User: The target is lipoate--protein ligase from Candidatus Methanomethylicaceae.

Target sequence: MERECVRKLKDGKMAKVRLIIEDGVIKDVKITGDFFAHPEDGIEIIEKELIGKELYSARQAIESASGGIALVGLHVEDLIAMVQECLDGSMG

Starting minibinder: SEAETVAIAEREFERAVAAGLRVFEELYEAYLRGVLEELGLPSVDDPDRQIYLGMLLSRLINRKSPELAERIKAEVEAARAQ

The two are predicted to dock like this:
């Protein structure tokens, strides 16, 4: 099933997370927003690490994948909260 | 049109860099203001448009100004170390 979370971030920026979830497991991820990411494909690295994860493993996946990625306008804690919100809603 | 929007965005990005802006938030503010003026819009009130224009700026920085992208990365890393 599909879940989407849109959030207004600090400084007026926006982020959107879209998950495809089956049996509580992430099958697909799309993260977008008006933040800066370097390297250019850094968000894709985070997206790929989230595939196969579930509610209790998503934080560590994001923290691990984001270590080599510079983000401006998006905090890792906001991203974790958005992904967890999508996953928690799908378990209900 | 999308092609027209991309052309405007590239010009406004180049203008902001030429003006000496090197901090992401300053680049973003100048870029967005210039794009909105050219499009005849008073503000970004559509989240999808905001996300699109911001992702385009991030792409422009990485692809057109890799030294600037590295500078921004270094500033983020320096802030984390404090």
């Amino acid at each position: 099933m599909e879940r989407e979370c849109v959030r207004k971030l600090k400084d007026g920026k926006m982020a959107k997370v879209r998950l495809i979830i089956e049996d509580g497991v992430i099958k697909d991820v799309k993260i977008t927003g008006d933040f800066f990411a370097h390297p250019e494909d850094g968000i894709e690295i985070i997206e790929k690490e989230l595939i196969g994860k579930e509610l209790y493993s998503a934080r560590q996946a994001i923290e691990s994948a984001s270590g080599g990625i510079a983000l401006v306008g998006l905090h890792v804690e906001d991203l974790i909260a958005m992904v967890q919100e999508c996953l928690d809603g799908s378990m209900g | 049109s999308e092609a027209e929007t991309v052309a405007i965005a590239e010009r406004e990005f180049e203008r902001a860099v030429a003006a000496g802006l090197r901090v992401f938030e300053e680049l973003y503010e100048a870029y967005l203001r210039g794009v909105l003026e050219e499009l005849g819009l008073p503000s970004v009130d559509d989240p999808d448009r905001q996300i699109y224009l911001g992702m385009l700026l991030s792409r422009l920085i990485n692809r057109k100004s890799p030294e600037l992208a590295e500078r921004i990365k270094a500033e983020v890393e320096a802030a984390r170390a404090q």

Model: All structures and outcomes here are a model's predictions, with no experimental check.

User: What does aspartate in place of Asn62, in the binder's third helix, do?

Model: The modelled interaction gets much weaker. Asn62 hydrogen-bonds to the target's His38 and Ala37 backbone and rests against Glu40, whereas the variant cannot be placed reliably on the target. Aspartate probably fails because it cannot donate those bonds and brings a negative charge near Glu40.

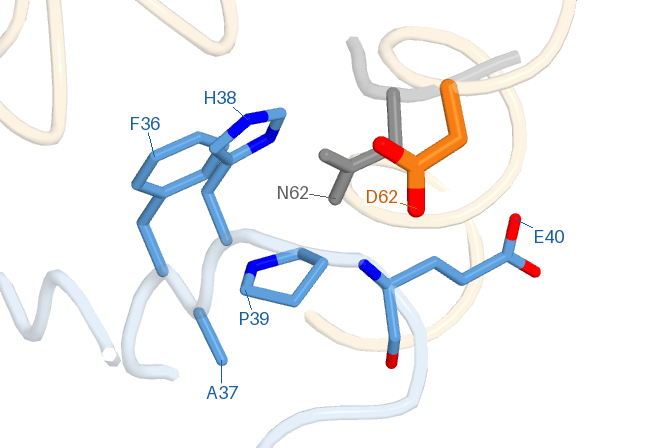
Aspartate (orange) in place of Asn62 (gray), overlaid on the earlier pose, with target residues Phe36 to Glu40 in blue. Throughout, dashed lines are the polar contacts of just the one model drawn; the text follows the consensus of the predictions, so the two can differ.

User: And alanine in place of Phe24, in the binder's second helix?

Model: By the model, this variant is far less likely to bind. Phe24 lies against the target's Phe35, Phe36 and Val72, and with alanine no dependable binding arrangement emerges. A methyl group seems too small to cover this hydrophobic patch.

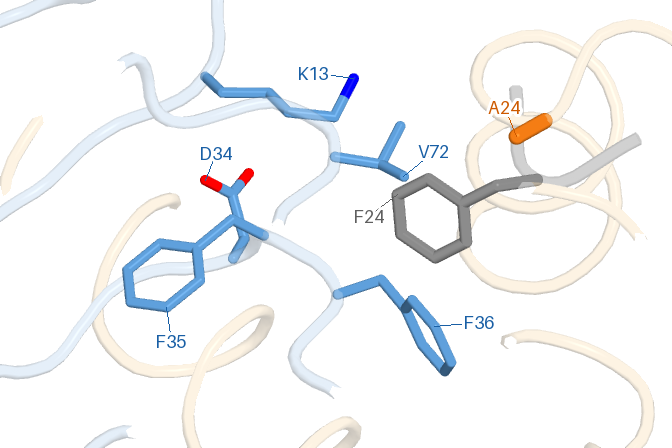
Alanine in place of Phe24, overlaid on the earlier pose, with target Phe35, Phe36 and Val72.

User: What about glutamate in place of Arg80, in the binder's fourth helix?

Model: The modelled interaction is about the same, so the starting design stays. Arg80 hydrogen-bonds to the backbone of target Ile69, while glutamate makes no lasting contact. That bond appears to contribute little.

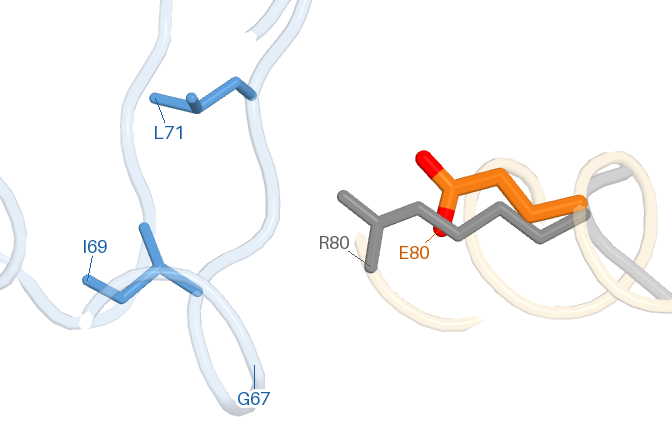
Glutamate in place of Arg80, with target Gly67, Ile69 and Leu71.

User: How does aspartate in place of Glu25, in the binder's second helix, fare?

Model: The modelled interface improves, making this the best design so far. Both acids sit near the like-charged Asp11 of the target, but aspartate also forms a salt bridge with target Lys13. Its shorter side chain presumably positions the charge better.

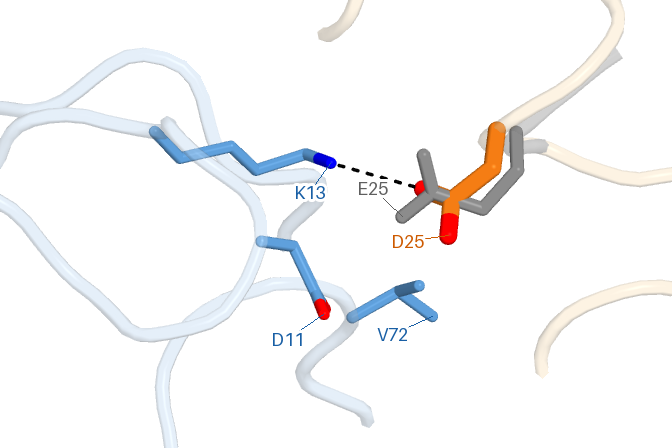
Aspartate in place of Glu25, with target Asp11, Lys13 and Val72.

User: Keeping Asp25, what about histidine in place of Ser58, in the binder's third helix?

Model: The modelled interface deteriorates, and serine stays. Histidine preserves serine's contact with target Phe36 and its bond to the Ala37 backbone, and adds packing against Ala37 and Glu40. However, binder Asn62 loses both its hydrogen bonds, and binder Ala69 leaves target His38. The ring may crowd Asn62, one helical turn away.

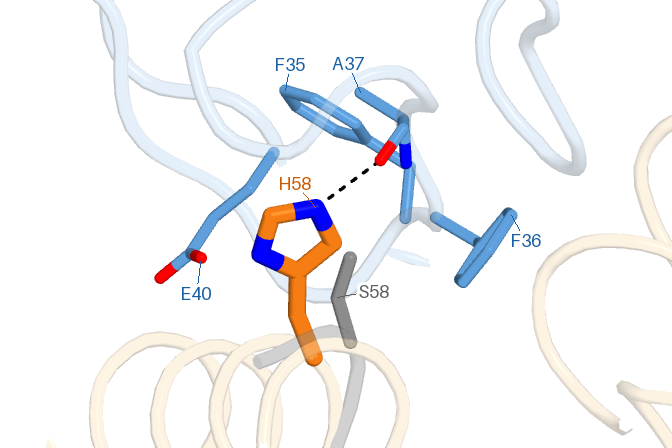
Histidine in place of Ser58, with target Phe36, Ala37 and Glu40.

User: Suppose the binder has tyrosine in place of Phe24 and histidine in place of Asn62?

Model: The modelled interaction gets stronger, and both changes join the best design so far. Tyr24 still meets target Lys13, Phe36 and Val72, giving up Phe35 but hydrogen-bonding to the Asp34 backbone. His62 keeps the bond to target Ala37 and the contact with Glu40, and lies against Phe36 and His38, though the hydrogen bond to His38 goes.

Binder Glu70 now leans on target His38, while binder Ser58 and Arg63 lose contacts. The new bond and broader packing may both help, but their shares cannot be separated.

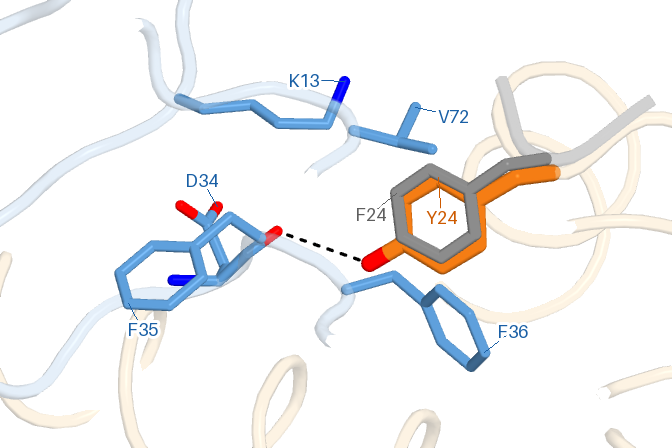
Tyrosine in place of Phe24, with target Lys13, Asp34, Phe36 and Val72.

User: What happens with tyrosine in place of Lys64, in the binder's third helix?

Model: The variant is less likely to bind, by the model, so lysine stays. Neither residue touches the target consistently, and the contacts do not explain the result.

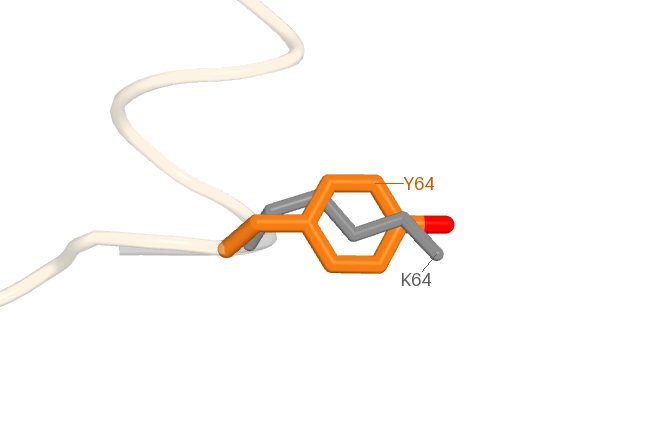
Tyrosine in place of Lys64, with no target residue near enough to show.

User: And glutamine in place of His62 with leucine in place of Arg63, in that same helix?

Model: The modelled interface deteriorates sharply, and neither is kept. Glutamine retains the bond to target Ala37 but no longer touches His38, which binder Glu70 also stops packing against. Arg63 only grazes target Glu40, and leucine has no regular partner. Less cover on His38 and a missing positive charge near Glu40 could each matter.

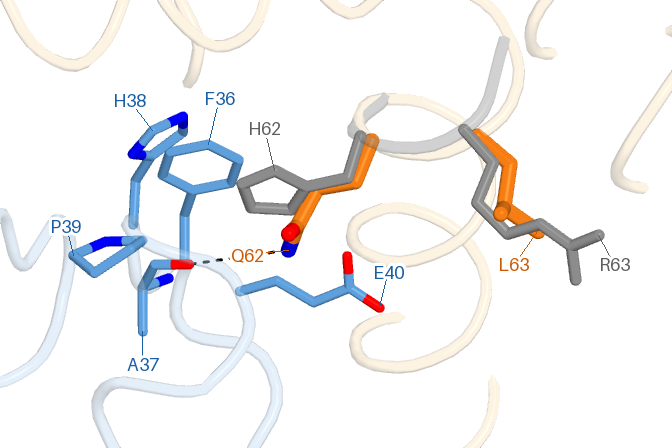
Glutamine in place of His62 and leucine in place of Arg63, with target Phe36 to Glu40.

User: What about histidine in place of the binder's Tyr24?

Model: The modelled interaction is essentially unchanged, and tyrosine stays. Histidine keeps target Phe36 and Val72 but loses Lys13 and the Asp34 backbone bond, while binder Ser58 gains a bond to the backbone of target Phe35. Given the alanine result, a ring here seems to matter more than tyrosine's hydrogen bond.

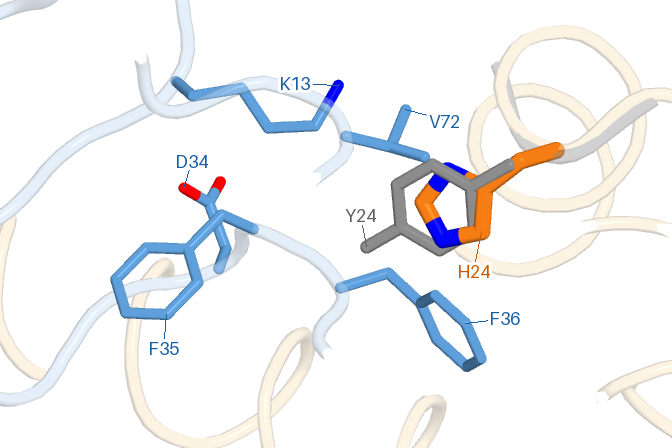
Histidine in place of Tyr24, with target Lys13, Asp34, Phe36 and Val72.

User: How about leucine in place of Lys73, in the binder's fourth helix?

Model: The modelled interaction gets weaker, so lysine remains. Both residues touch target His38 and Ala70. Despite gains elsewhere, binder Glu70 and Val76 lose their packing and Arg80 its hydrogen bond, suggesting that the branched leucine shifts how this helix sits.

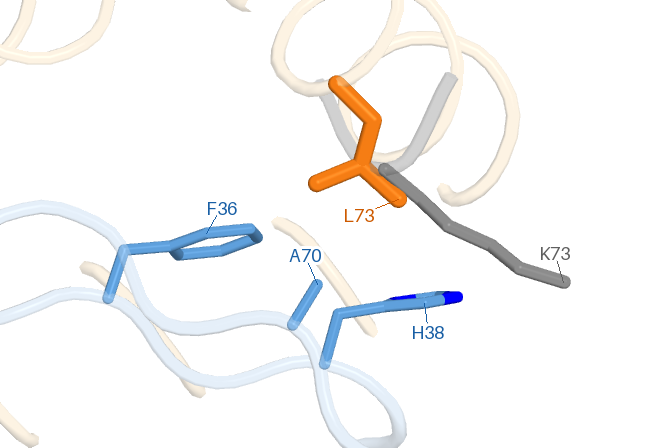
Leucine in place of Lys73, with target Phe36, His38 and Ala70.

User: What does proline in place of Met55, in the binder's third helix, do?

Model: By the model, binding becomes much less likely, and the change is dropped. Proline touches target Thr32 as methionine does, but the surroundings rearrange. Some contacts appear, while binder Tyr28 leaves target Lys13, binder Pro47 leaves Met14, and binder Asp48 loses its salt bridge with Lys16. Lacking a backbone amide hydrogen, proline probably distorts the helix.

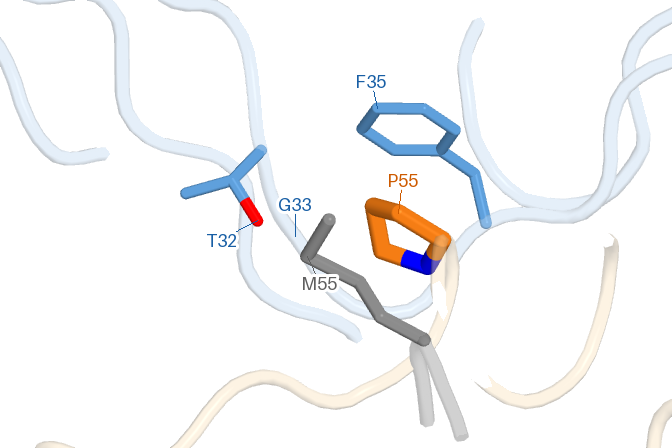
Proline in place of Met55, with target Thr32, Gly33 and Phe35.

User: And phenylalanine in place of Ile51, also in the binder's third helix?

Model: The modelled interface deteriorates greatly. Ile51 nestles among Met14, Lys16, Thr32 and Gly33 on the target's strands, and phenylalanine trades Thr32 for Ala15. Binder Gln50 and Met55 lose packing, and binder Tyr24 loses its backbone bond. The ring seems too bulky for this spot.

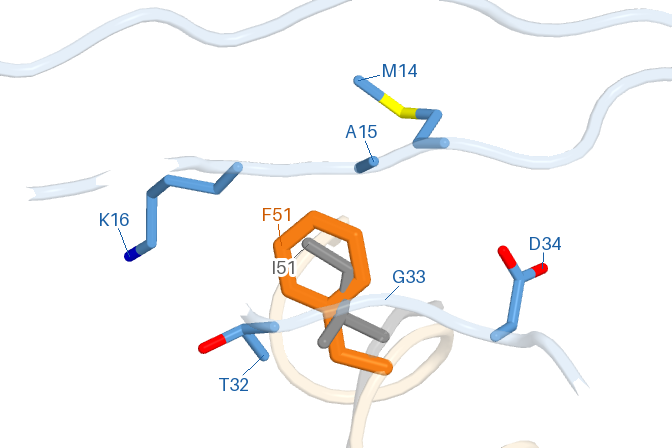
Phenylalanine in place of Ile51, with target Met14, Ala15, Lys16, Thr32 and Gly33.

User: What about alanine in place of that same Ile51?

Model: The modelled interaction gets weaker, so isoleucine stays. Alanine reaches target Thr32 and Gly33 but not Met14 or Lys16, and binder Tyr24 again loses its bond. The site is probably underfilled.

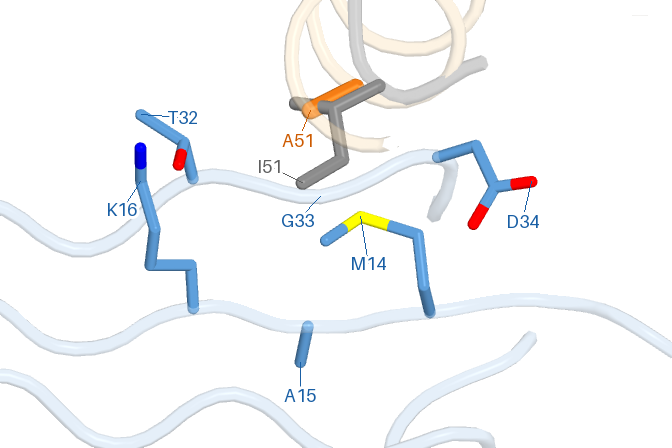
Alanine in place of Ile51, with target Met14, Lys16, Thr32 and Gly33.

User: And glutamate in place of Tyr28, in the binder's second helix, with threonine in place of Ile51?

Model: This variant is far less likely to bind, by the model, and is set aside. Tyr28 rests on target Lys13 and Asp34 and hydrogen-bonds to the latter. Glutamate gains a salt bridge with Lys13 but replaces that hydrogen bond with a like charge beside Asp34. The smaller, more polar threonine loses target Lys16, and binder Tyr24 loses its bond. Repulsion, poorer packing or both may be responsible.

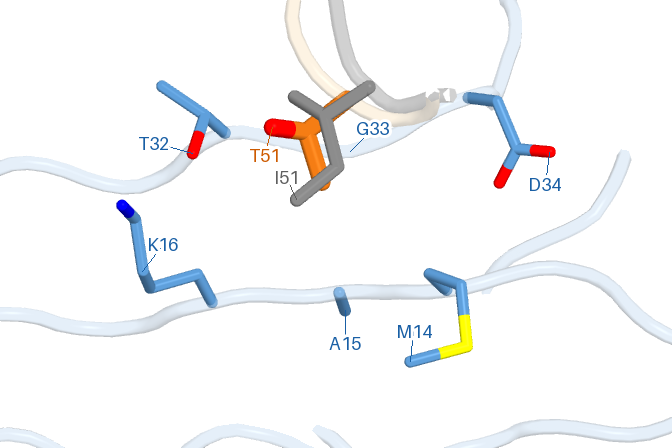
Threonine in place of Ile51, with target Met14, Lys16, Thr32 and Gly33.

User: What does histidine in place of Ser58 do now that the binder has Tyr24 and His62?

Model: The modelled interface improves, giving a new best design so far. Serine here only brushes the target. Histidine presses against target Phe36, Ala37 and Glu40 and bonds to the Ala37 backbone, and binder Tyr24 regains target Phe35.

His58 makes the same contacts as in the earlier variant, but this time position 62 loses nothing. It plausibly fits beside His62 better than beside Asn62, although position 24 differs too.

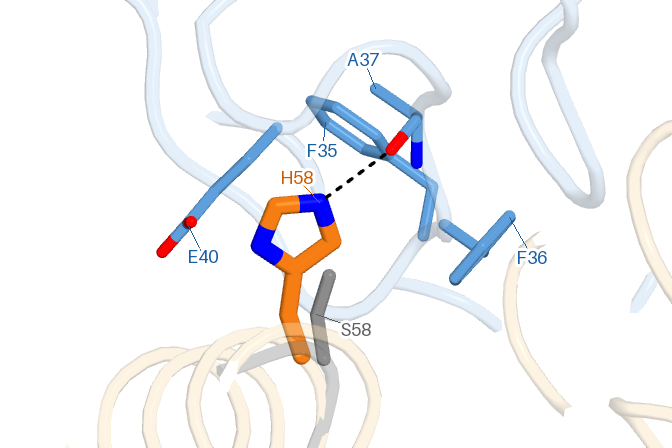
Histidine in place of Ser58, with target Phe35, Phe36, Ala37 and Glu40.

User: How about leucine in place of Pro47 and tyrosine in place of Gly54, in the binder's third helix?

Model: The modelled interaction gets much weaker, and neither is kept. Leucine touches target Met14 as proline does. Gly54 only skims target Asp34, whereas tyrosine lies across Gly33 to Phe35 and bonds to the Phe35 backbone. Yet binder Gln50, Ile51 and Met55 lose their links to target Gly12, Met14 and Thr32, respectively. Tyrosine may wedge the helix away, though removing proline could also contribute.

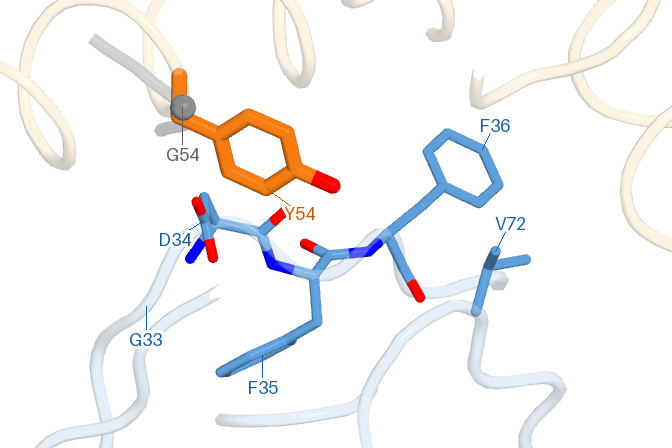
Tyrosine in place of Gly54, with target Gly33, Asp34 and Phe35.

User: Which design is best overall?

Model: The one carrying Tyr24, Asp25, His58 and His62. Its modelled interaction is much stronger than the starting design's, and its interface is predicted with confidence.

Final sequence: SEAETVAIAEREFERAVAAGLRVYDELYEAYLRGVLEELGLPSVDDPDRQIYLGMLLHRLIHRKSPELAERIKAEVEAARAQ

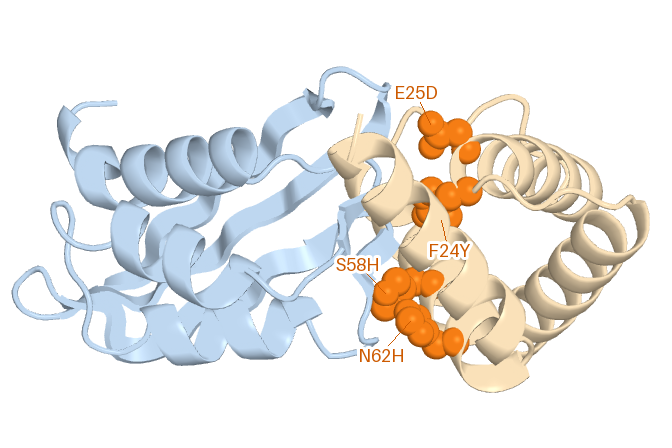
The final complex, with the target pale blue, the binder pale orange and the changed side chains as orange spheres.

User: What does this target want from a binder?

Model: The predictions favor rings around the target's Phe36. Binder position 24 takes an aromatic side chain, with tyrosine and histidine about equal. Histidines at 58 and 62 combine packing with hydrogen bonds to the target's Ala37 backbone, though His58 helps only once Tyr24 and His62 are present.

They also favor aspartate at 25, paired with target Lys13, and a medium-sized hydrophobic residue, isoleucine, at 51. Binder Lys64 and Lys73 are worth keeping, as are Tyr28, Pro47, Gly54 and Arg63, though the evidence for that group comes only from paired changes. Position 80 appears tolerant.

The predictions argue against acids beside the target's Glu40 and possibly Asp34, removing the ring at 24, a much larger or smaller residue at 51, and proline in the middle of the third helix. Added bulk is best avoided where it costs neighboring residues their hold on the target.